# Editing a minibinder against a nuclear transport factor 2 family protein

The target was a nuclear transport factor 2 family protein from Actinomycetota.

Target sequence: MEVWELAAREEIRTLLATYAHGVDRGRFREVAELFVPDGILELGNRAAASGRDAIRAFLGDVDAPERDTPSLAYIRHHVSSIVIELHSRTSARAESYFFVLTDRGPDHWGRYRDDLVSQDGVWRFARRRARTDGAAPGSWAYRRGRPG

Starting binder: DDDFDLQKPDTPEEIAEYRERFDAAVAEAKAKGMPESIIKSFQEEANTGKPKDLASALYNLIGAIFAV

The predicted pose of the binder on its target:
Amino acid sequence: MEVWELAAREEIRTLLATYAHGVDRGRFREVAELFVPDGILELGNRAAASGRDAIRAFLGDVDAPERDTPSLAYIRHHVSSIVIELHSRTSARAESYFFVLTDRGPDHWGRYRDDLVSQDGVWRFARRRARTDGAAPGSWAYRRGRPG
Amino acid sequence: DDDFDLQKPDTPEEIAEYRERFDAAVAEAKAKGMPESIIKSFQEEANTGKPKDLASALYNLIGAIFAV
Repeated sequence: MEVWELAAREEIRTLLATYAHGVDRGRFREVAELFVPDGILELGNRAAASGRDAIRAFLGDVDAPERDTPSLAYIRHHVSSIVIELHSRTSARAESYFFVLTDRGPDHWGRYRDDLVSQDGVWRFARRRARTDGAAPGSWAYRRGRPG
Repeated sequence: DDDFDLQKPDTPEEIAEYRERFDAAVAEAKAKGMPESIIKSFQEEANTGKPKDLASALYNLIGAIFAV
């Protein structure tokens, strides 16, 4: 393994962790900047946010608190089982699992597939494909307009 | 490439339960301010008439509410 390959793999792992911490802390402008300007966040088979402005608007709008919805004390996106394929010094693909915990326990889980590019030594998402494979019974419905 | 092989509804009762959960998730997404165009995209998938698509739309919408 060349030194540049080791550095790229570490920087990519840092990028994935930075996204998770950013989302968990509501730092949505910073999360959107982890994408290239025309980057794409795929939310499902048809749903997507294209470009930093759309990504930021989606992230900020979705996390706005409701008056009659209980606040979560915390949310944690745990990212693991990371596989990185370097195509060049400036192009890569990553696959990973995510598992989301809240103060109410396991919430939902799934997979990321990421197309990554490096520009001026900075790795960013060209595309993040998120797919949710499962959710705990009542996770969203339990929070919808009900304390318990 | 959405390899969604977890539980999917098979009976009319299970399909109705998934539909109810999906409608509740749409209401939550609207209340949280999710862009209407994104919500419509989930609804289009949920409305193909295939139980597998309803399940995929439900779980992906749940994930999107948490800002996947």

All structures and binding outcomes here were computed predictions, and none was measured.

## Candidate 1: arginine 21 to tryptophan

The starting binder served as the reference, the best design so far. Its Arg21, in helix 1, had no lasting contact with the target.

The edit was favored by the calculation, and this candidate became the reference. Trp21 lay against target Ala135 and Tyr142, and contacts appeared elsewhere, including binder Ile62 with target His108. The broad indole ring probably covered nonpolar surface that the flexible, charged arginine had left unused.

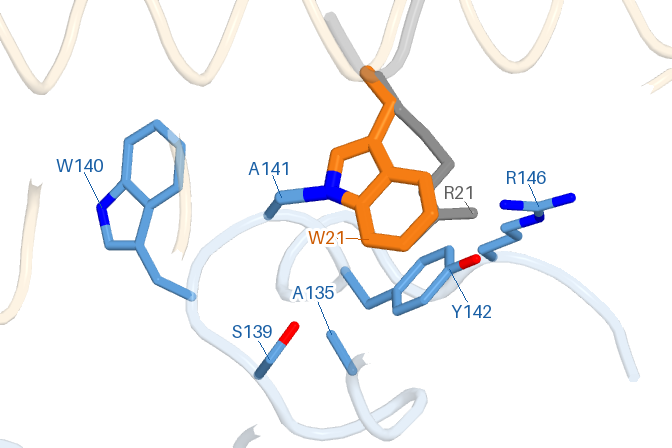
Arginine 21 to tryptophan near target Ala135 and Tyr142, with the old side chain gray, the new one orange and target residues blue. Each close-up shows one of several predicted models, with close polar atoms joined by dashes; the description keeps to bonds found in a majority of the models.

## Candidate 2: glutamate 20 to arginine

Binder Glu20, also in helix 1, did not consistently reach the target.

The calculation was indifferent to the edit, and the reference stood. Arg20 found no regular partner either, which likely explained why reversing the charge mattered so little.

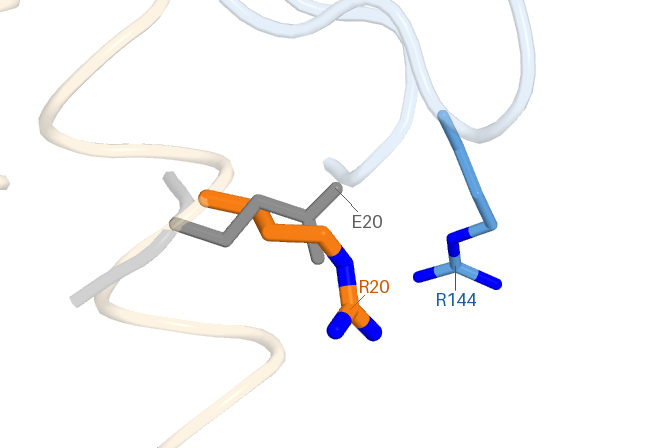
Glutamate 20 to arginine, with target Arg144.

## Candidate 3: aspartate 1 to glutamate, serine 56 to asparagine, alanine 64 to glycine

The binder's N-terminal Asp1 grazed target Arg113. In helix 3, Ser56 hydrogen-bonded to target Asn45 and Ala64 rested on target Phe58.

This was a much poorer predicted binder and was dropped. Glu1 formed a salt bridge with target Arg131, but Asn56 and Gly64 only brushed their neighbors, and helix 2 lost contacts with target Leu43 and Ala47. The missing hydrogen bond, the missing methyl group or glycine's flexibility could each have contributed.

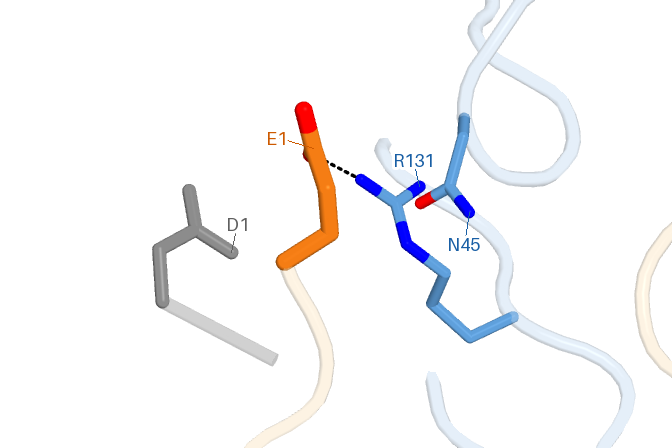
Aspartate 1 to glutamate near target Asn45 and Arg131, with the old binder laid onto the new pose.

## Candidate 4: serine 56 to alanine, tyrosine 59 to glutamate, asparagine 60 to proline

All three sat in helix 3. Binder Ser56 hydrogen-bonded to target Asn45, Tyr59 lay along target Thr132 through Ala135, and Asn60 touched target Gly44 and hydrogen-bonded to the Thr132 backbone.

The calculation strongly disfavored the set, leaving the reference in place. No reliable binding pose emerged. Proline tends to break helices, and the other edits removed a hydroxyl and an aromatic face, so several causes were plausible.

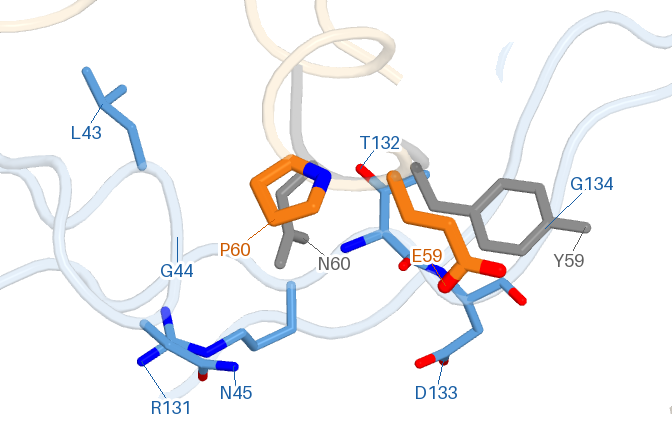
Tyrosine 59 to glutamate and asparagine 60 to proline near target Gly44 and Thr132, with the variant laid onto the earlier design's pose.

## Candidate 5: glutamate 45 to glutamine, tyrosine 59 to tryptophan, phenylalanine 66 to leucine

Binder Glu45, in helix 2, hydrogen-bonded to target Asn45 and leaned on Arg46. In helix 3, Tyr59 covered target Thr132 through Ala135, and Phe66 nestled among target Leu72, Ile75, His108 and Trp140.

Predicted binding was far poorer, and none of the edits was kept. The binder could not be placed with confidence. Although each edit looked conservative, together they altered charge or shape at three contact sites, and their effects could not be separated.

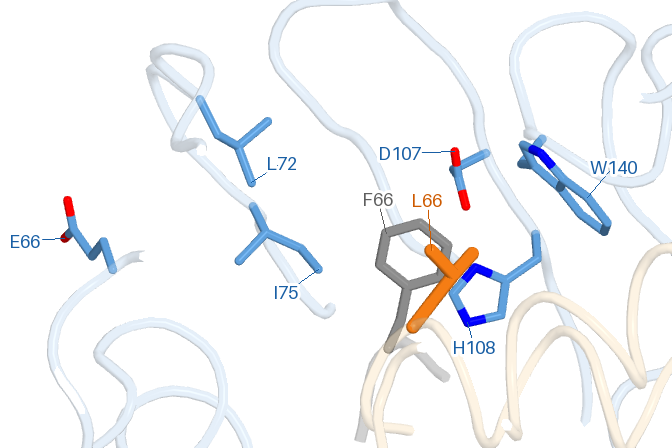
Phenylalanine 66 to leucine among target Leu72, Ile75, His108 and Trp140.

## Candidate 6: aspartate 3 to glutamate, glutamate 28 to aspartate, phenylalanine 42 to leucine

Binder Asp3 had no regular target partner. Glu28, in helix 1, hydrogen-bonded to target Trp140, and Phe42, in helix 2, pressed against target Leu43 and Ala47.

The combination was heavily disfavored by the calculation and set aside. Glu3 remained free, and Asp28 touched target Trp140 and formed a salt bridge with Arg144. Leu42 lost hold of the target, while binder Ile38 slipped off target Leu43. Loss of the ring's nonpolar contacts was a plausible cause, though it was not tested alone.

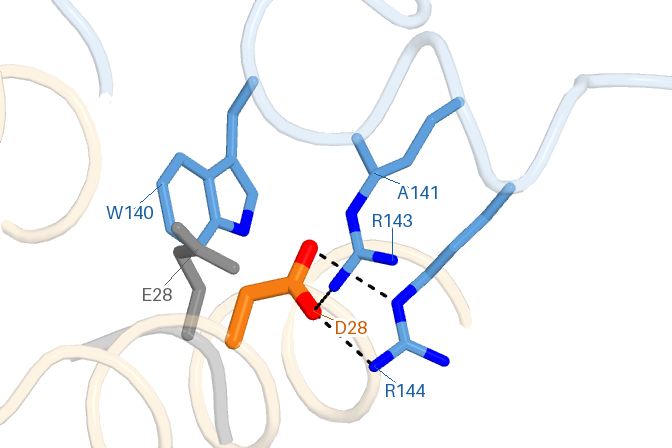
Glutamate 28 to aspartate near target Trp140 and Arg144.

## Candidate 7: glutamate 45 to aspartate

This edit shortened the binder side chain that hydrogen-bonded to target Asn45 and lay beside Arg46, while keeping its charge.

It gave a far poorer predicted binder, so Glu45 stayed. Asp45 gained a salt bridge with target Arg46 and hydrogen bonds to the target loop's backbone. However, binder Ser56 and Val68 lost their hydrogen bonds to target Asn45 and Tyr112, and binder Phe66 left target Leu72. The shorter reach may have shifted the whole binder to satisfy a local interaction.

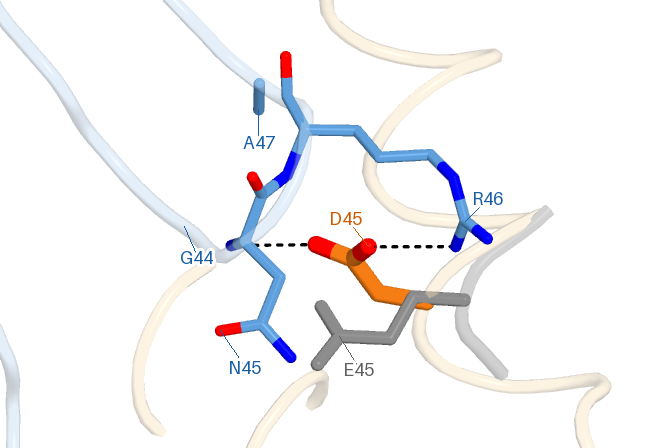
Glutamate 45 to aspartate beside target Asn45 and Arg46.

## Candidate 8: alanine 64 to leucine

Binder Ala64 presented its methyl group from helix 3 to target Phe58.

The calculation disfavored leucine by a wide margin, and the reference was unchanged. No trustworthy pose was found. The helix probably approached the target too closely here to accommodate a larger side chain, even a nonpolar one.

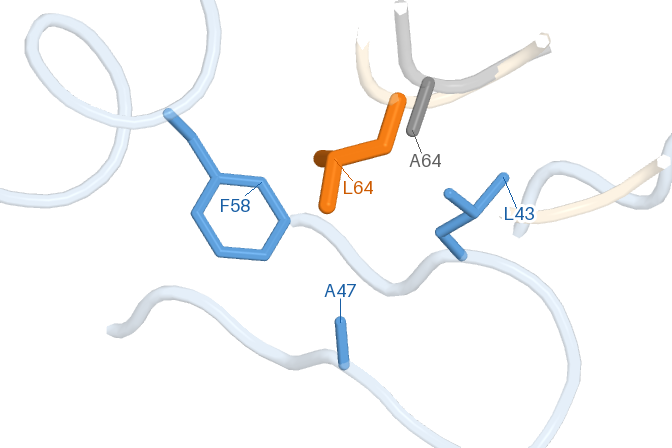
Alanine 64 to leucine near target Leu43, Ala47 and Phe58.

## Candidate 9: alanine 24 to histidine

Binder Ala24, in helix 1, made only glancing contact with target Trp140.

Predicted binding was about level with the reference, which was retained. His24 reached target Arg143, but touching a flexible loop side chain apparently added little.

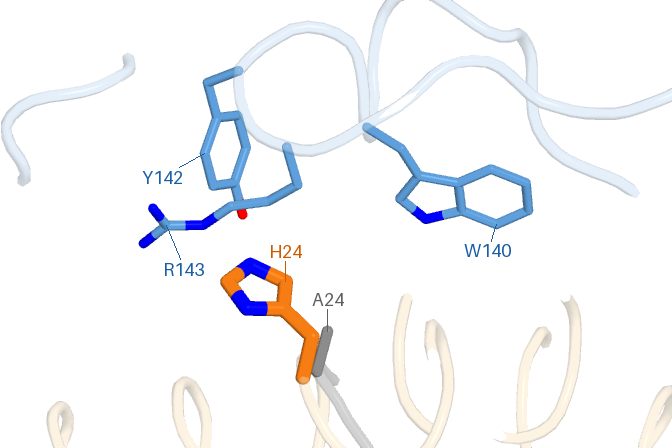
Alanine 24 to histidine near target Trp140, Tyr142 and Arg143.

## Candidate 10: leucine 6 to asparagine

Leu6, in the binder's N-terminal loop, rested against target Asp133.

The candidate was neither favored nor disfavored by the calculation and was not adopted. Asn6 hydrogen-bonded to the backbone of target Thr132, perhaps trading one modest interaction for another.

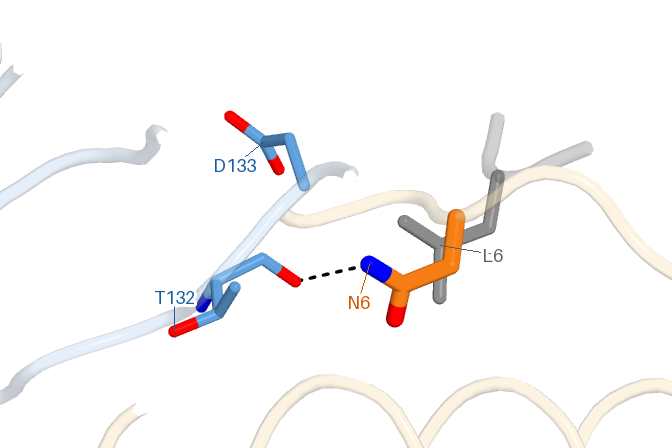
Leucine 6 to asparagine beside target Thr132 and Asp133.

## Candidate 11: leucine 6 to asparagine, phenylalanine 66 to isoleucine

Binder Leu6 touched target Asp133, while Phe66 occupied the site formed by target Leu72, Ile75, His108 and Trp140.

The pair made a poorer predicted binder and was discarded. Asn6 only skimmed the target, Ile66 kept just His108 of its target partners, and binder Ile62 lost target His108 and Ala135. Because Asn6 alone had been neutral, the edit at 66 was the likely cause: isoleucine seemed too short to fill the ring's space.

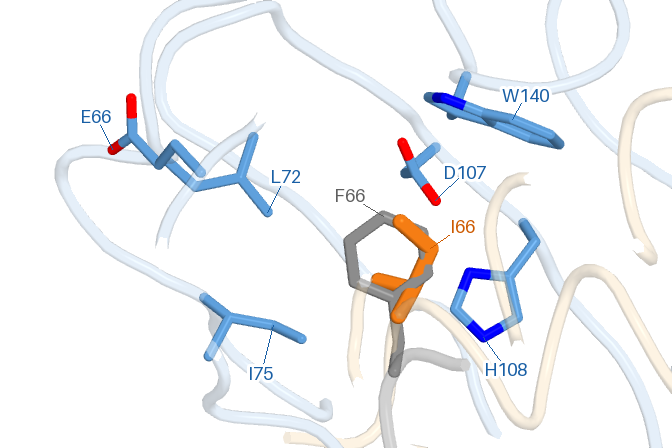
Phenylalanine 66 to isoleucine among target Leu72, Ile75, His108 and Trp140.

## Candidate 12: asparagine 60 to aspartate, alanine 67 to lysine

Binder Asn60 touched target Gly44 and hydrogen-bonded to the Thr132 backbone. Ala67, in the C-terminal tail, sat loosely near target Tyr19, Val23, Phe58 and Leu59.

The calculation favored this candidate, which became the reference with both edits. Asp60 kept the earlier contacts and added a salt bridge with target Arg131. Lys67 lay along target Val23, Phe28 and Leu59, hydrogen-bonded to the backbone of Phe58 and Leu59, and used its own backbone to bond with target Tyr19. Lysine's nonpolar stem and polar tip seemed well matched to this site, but either edit could have supplied the gain.

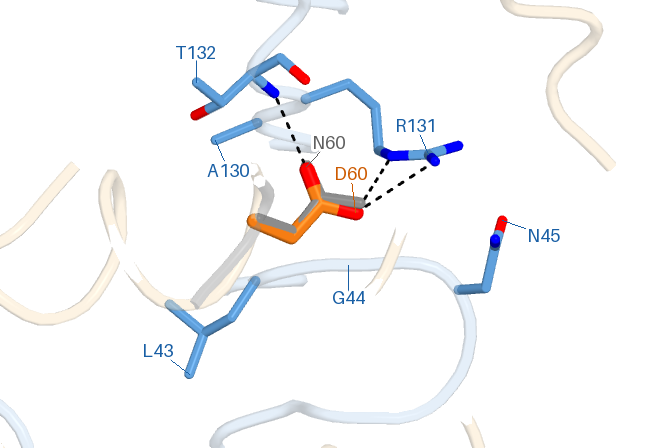
Asparagine 60 to aspartate near target Gly44, Arg131 and Thr132.

## Candidate 13: glutamate 45 to valine, alanine 64 to glutamate

Binder Glu45 hydrogen-bonded to target Asn45, and Ala64 sat against target Phe58.

Far poorer predicted binding ruled out the pair, and the pose was too uncertain to interpret. Valine could not supply the hydrogen bond, and glutamate brought bulk and charge to an apparently tight nonpolar site. Either might have been enough.

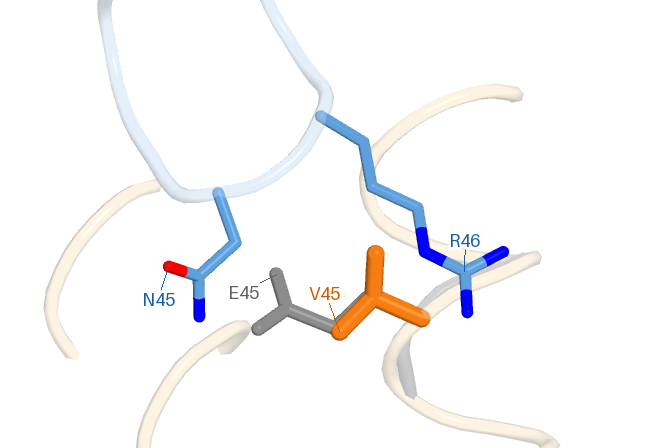
Glutamate 45 to valine near target Asn45 and Arg46, with the variant laid onto the earlier design's pose.

## Candidate 14: valine 68 to tryptophan

Val68, the binder's last residue, tucked against target Leu41, Leu43 and Ala130, with its backbone hydrogen-bonded to target Tyr112.

Tryptophan was strongly disfavored by the calculation, so valine remained. Trp68 kept most of those interactions, exchanged target Leu41 for Phe98 and hydrogen-bonded to Thr132, while binder Ser56 lost a bond to target Arg131. These contacts did not explain so large a drop, although the ring may have crowded the pocket.

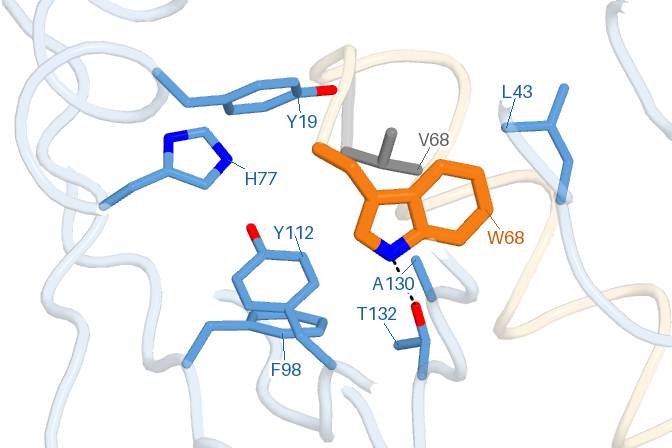
Valine 68 to tryptophan among target Leu43, Phe98, Tyr112, Ala130 and Thr132.

## Candidate 15: glutamate 20 to alanine, alanine 24 to leucine, isoleucine 65 to valine

In helix 1, binder Glu20 grazed target Arg143 and Ala24 had no lasting contact. Ile65, in helix 3, leaned on target Trp140.

The result was a much poorer predicted binder, and the reference held. No dependable pose was obtained. Positions 20 and 24 had tolerated other edits, which cast some suspicion on the shorter Val65, but Leu24 or the combination could also have been responsible.

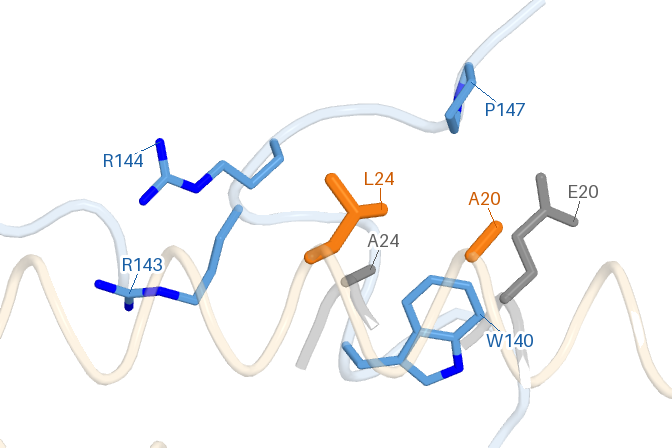
Alanine 24 to leucine and glutamate 20 to alanine near target Trp140, Arg143 and Arg144.

## Candidate 16: glutamate 28 to arginine, serine 41 to alanine, tyrosine 59 to phenylalanine

Binder Glu28 touched target Trp140 but lay close to the like-charged target Asp68. Ser41, in helix 2, met target Arg46 and Ala47, and Tyr59 covered target Thr132 through Ala135.

This was a better predicted binder, and all three edits entered the new reference. Each new residue kept its predecessor's main contacts. Binder Gln7 gained a backbone-to-backbone hydrogen bond with target Asp133, while binder Asp60 lost its salt bridge. Arg28 may have relieved charge repulsion, Ala41 may have steadied its helix, and Phe59 suggested that the hydroxyl was dispensable. Their separate contributions remained unknown.

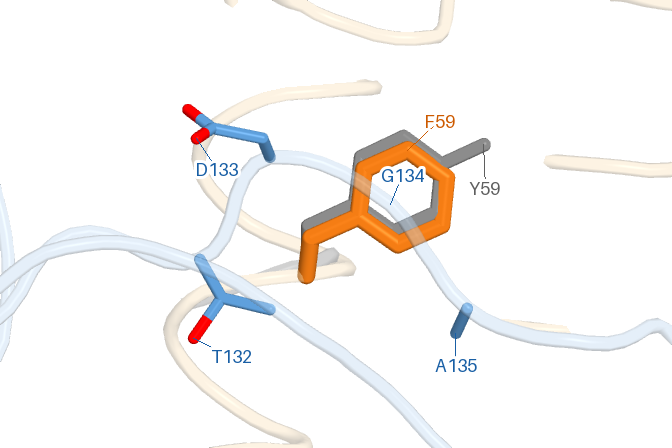
Tyrosine 59 to phenylalanine along target Thr132 through Ala135.

## Candidate 17: tryptophan 21 to lysine, glutamate 45 to leucine

Binder Trp21 lay against target Pro137 and Tyr142. Glu45 hydrogen-bonded to target Asn45 and touched Arg46.

The calculation disfavored these edits, and neither was carried forward. Lys21 retained only target Tyr142 and Leu45 only Arg46, while binder Ser56 also lost its bond to target Asn45. New salt bridges from binder Asp3 and Asp60 to target Arg131 apparently could not offset the lost ring and hydrogen bonds.

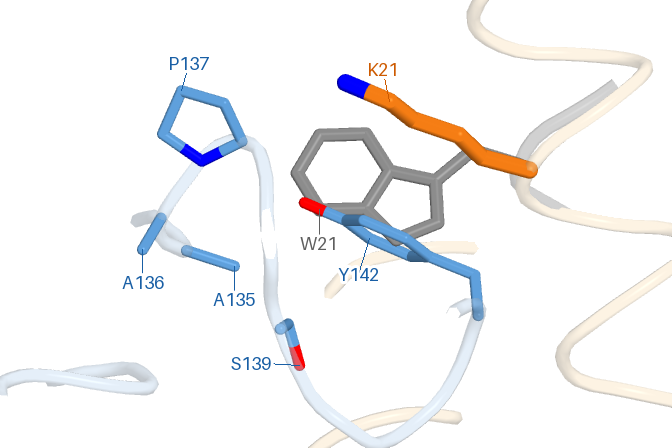
Tryptophan 21 to lysine near target Pro137 and Tyr142.

## Candidate 18: lysine 32 to valine

Binder Lys32, in helix 1, rested on target Trp140.

The calculation showed no real preference, and the reference stayed. Val32 still touched target Trp140, suggesting that this contact needed no charge. Binder Asp2 and Gln7 lost interactions with target Arg111 and Asp133 at little apparent cost.

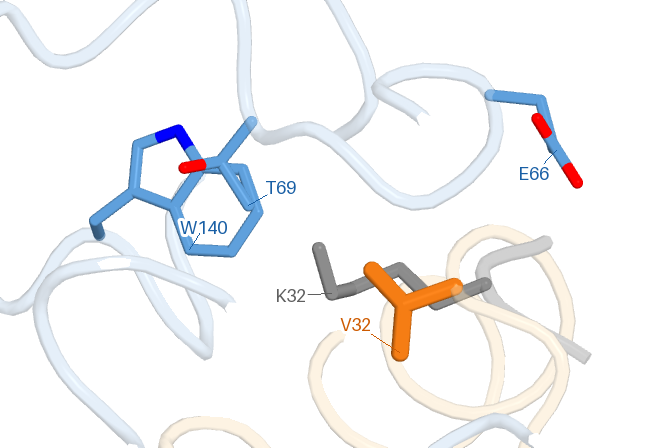
Lysine 32 to valine near target Glu66, Thr69 and Trp140.

## Candidate 19: tryptophan 21 to arginine, arginine 28 to glutamate, alanine 41 to serine

These edits restored three starting residues. Binder Trp21 touched target Pro137 and Tyr142, Arg28 touched target Trp140, and Ala41 touched target Arg46 and Ala47.

The reversal yielded a poorer predicted binder and was not kept. Arg21 lost target Pro137, Glu28 added a salt bridge with target Arg144, and Ser41 kept the same neighbors. Binder Asp2 and Gln7 again lost interactions. The drop agreed with tryptophan's earlier advantage, though the other two edits may have shared in it.

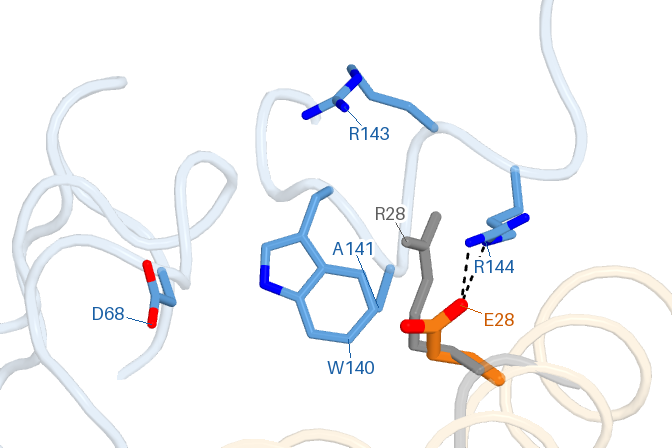
Arginine 28 to glutamate near target Asp68, Trp140 and Arg144.

## The resulting design

Candidate 16 was the best overall, a far better predicted binder than the start, with a confidently modelled interface. It carried Trp21, Arg28, Ala41, Phe59, Asp60 and Lys67.

Final binder: DDDFDLQKPDTPEEIAEYREWFDAAVARAKAKGMPESIIKAFQEEANTGKPKDLASALFDLIGAIFKV

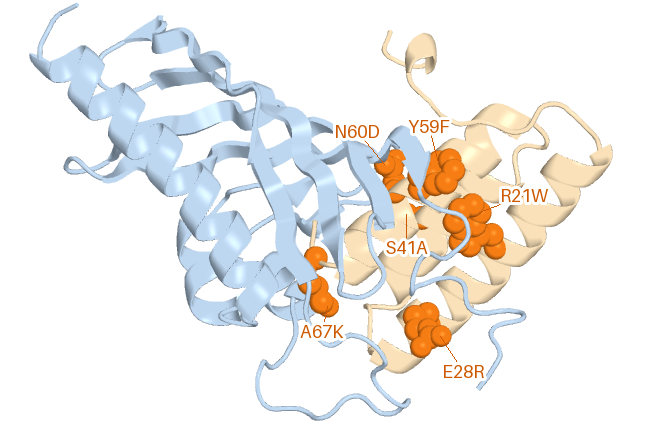
The final complex, with the target pale blue, the binder pale orange and side chains that differ from the start as orange spheres.

## What the predictions favored against this target

Helix 3 and the C-terminal tail carried much of the modelled interface, and fit mattered more than bulk. The predictions favored phenylalanine at binder position 66, among target Leu72, Ile75, His108 and Trp140, but a small alanine at 64 against target Phe58 and a compact valine at 68 beside target Leu41, Leu43 and Ala130. In helix 1, they favored tryptophan at 21 against target Pro137 and Tyr142. In helix 2, every candidate that replaced Glu45 was disfavored, suggesting that both its reach and its polar tip suited target Asn45.

Binder Phe59 along target Thr132 through Ala135, Asp60 near target Arg131, Lys67 beside target Val23 and Leu59, Arg28 and Ala41 were favored only in groups. Likewise, binder Phe42, Ser56 and Ile65 were replaced only within disfavored groups, so keeping them was the cautious reading. Positions 6, 20, 24 and 32 each tolerated an edit.

The predictions argued against enlarging binder residues 64 or 68, shrinking 66, shortening 45 or giving up the ring at 21. They also cautioned against valuing a salt bridge for its own sake, since several disfavored candidates gained one while losing nonpolar contacts or hydrogen bonds elsewhere.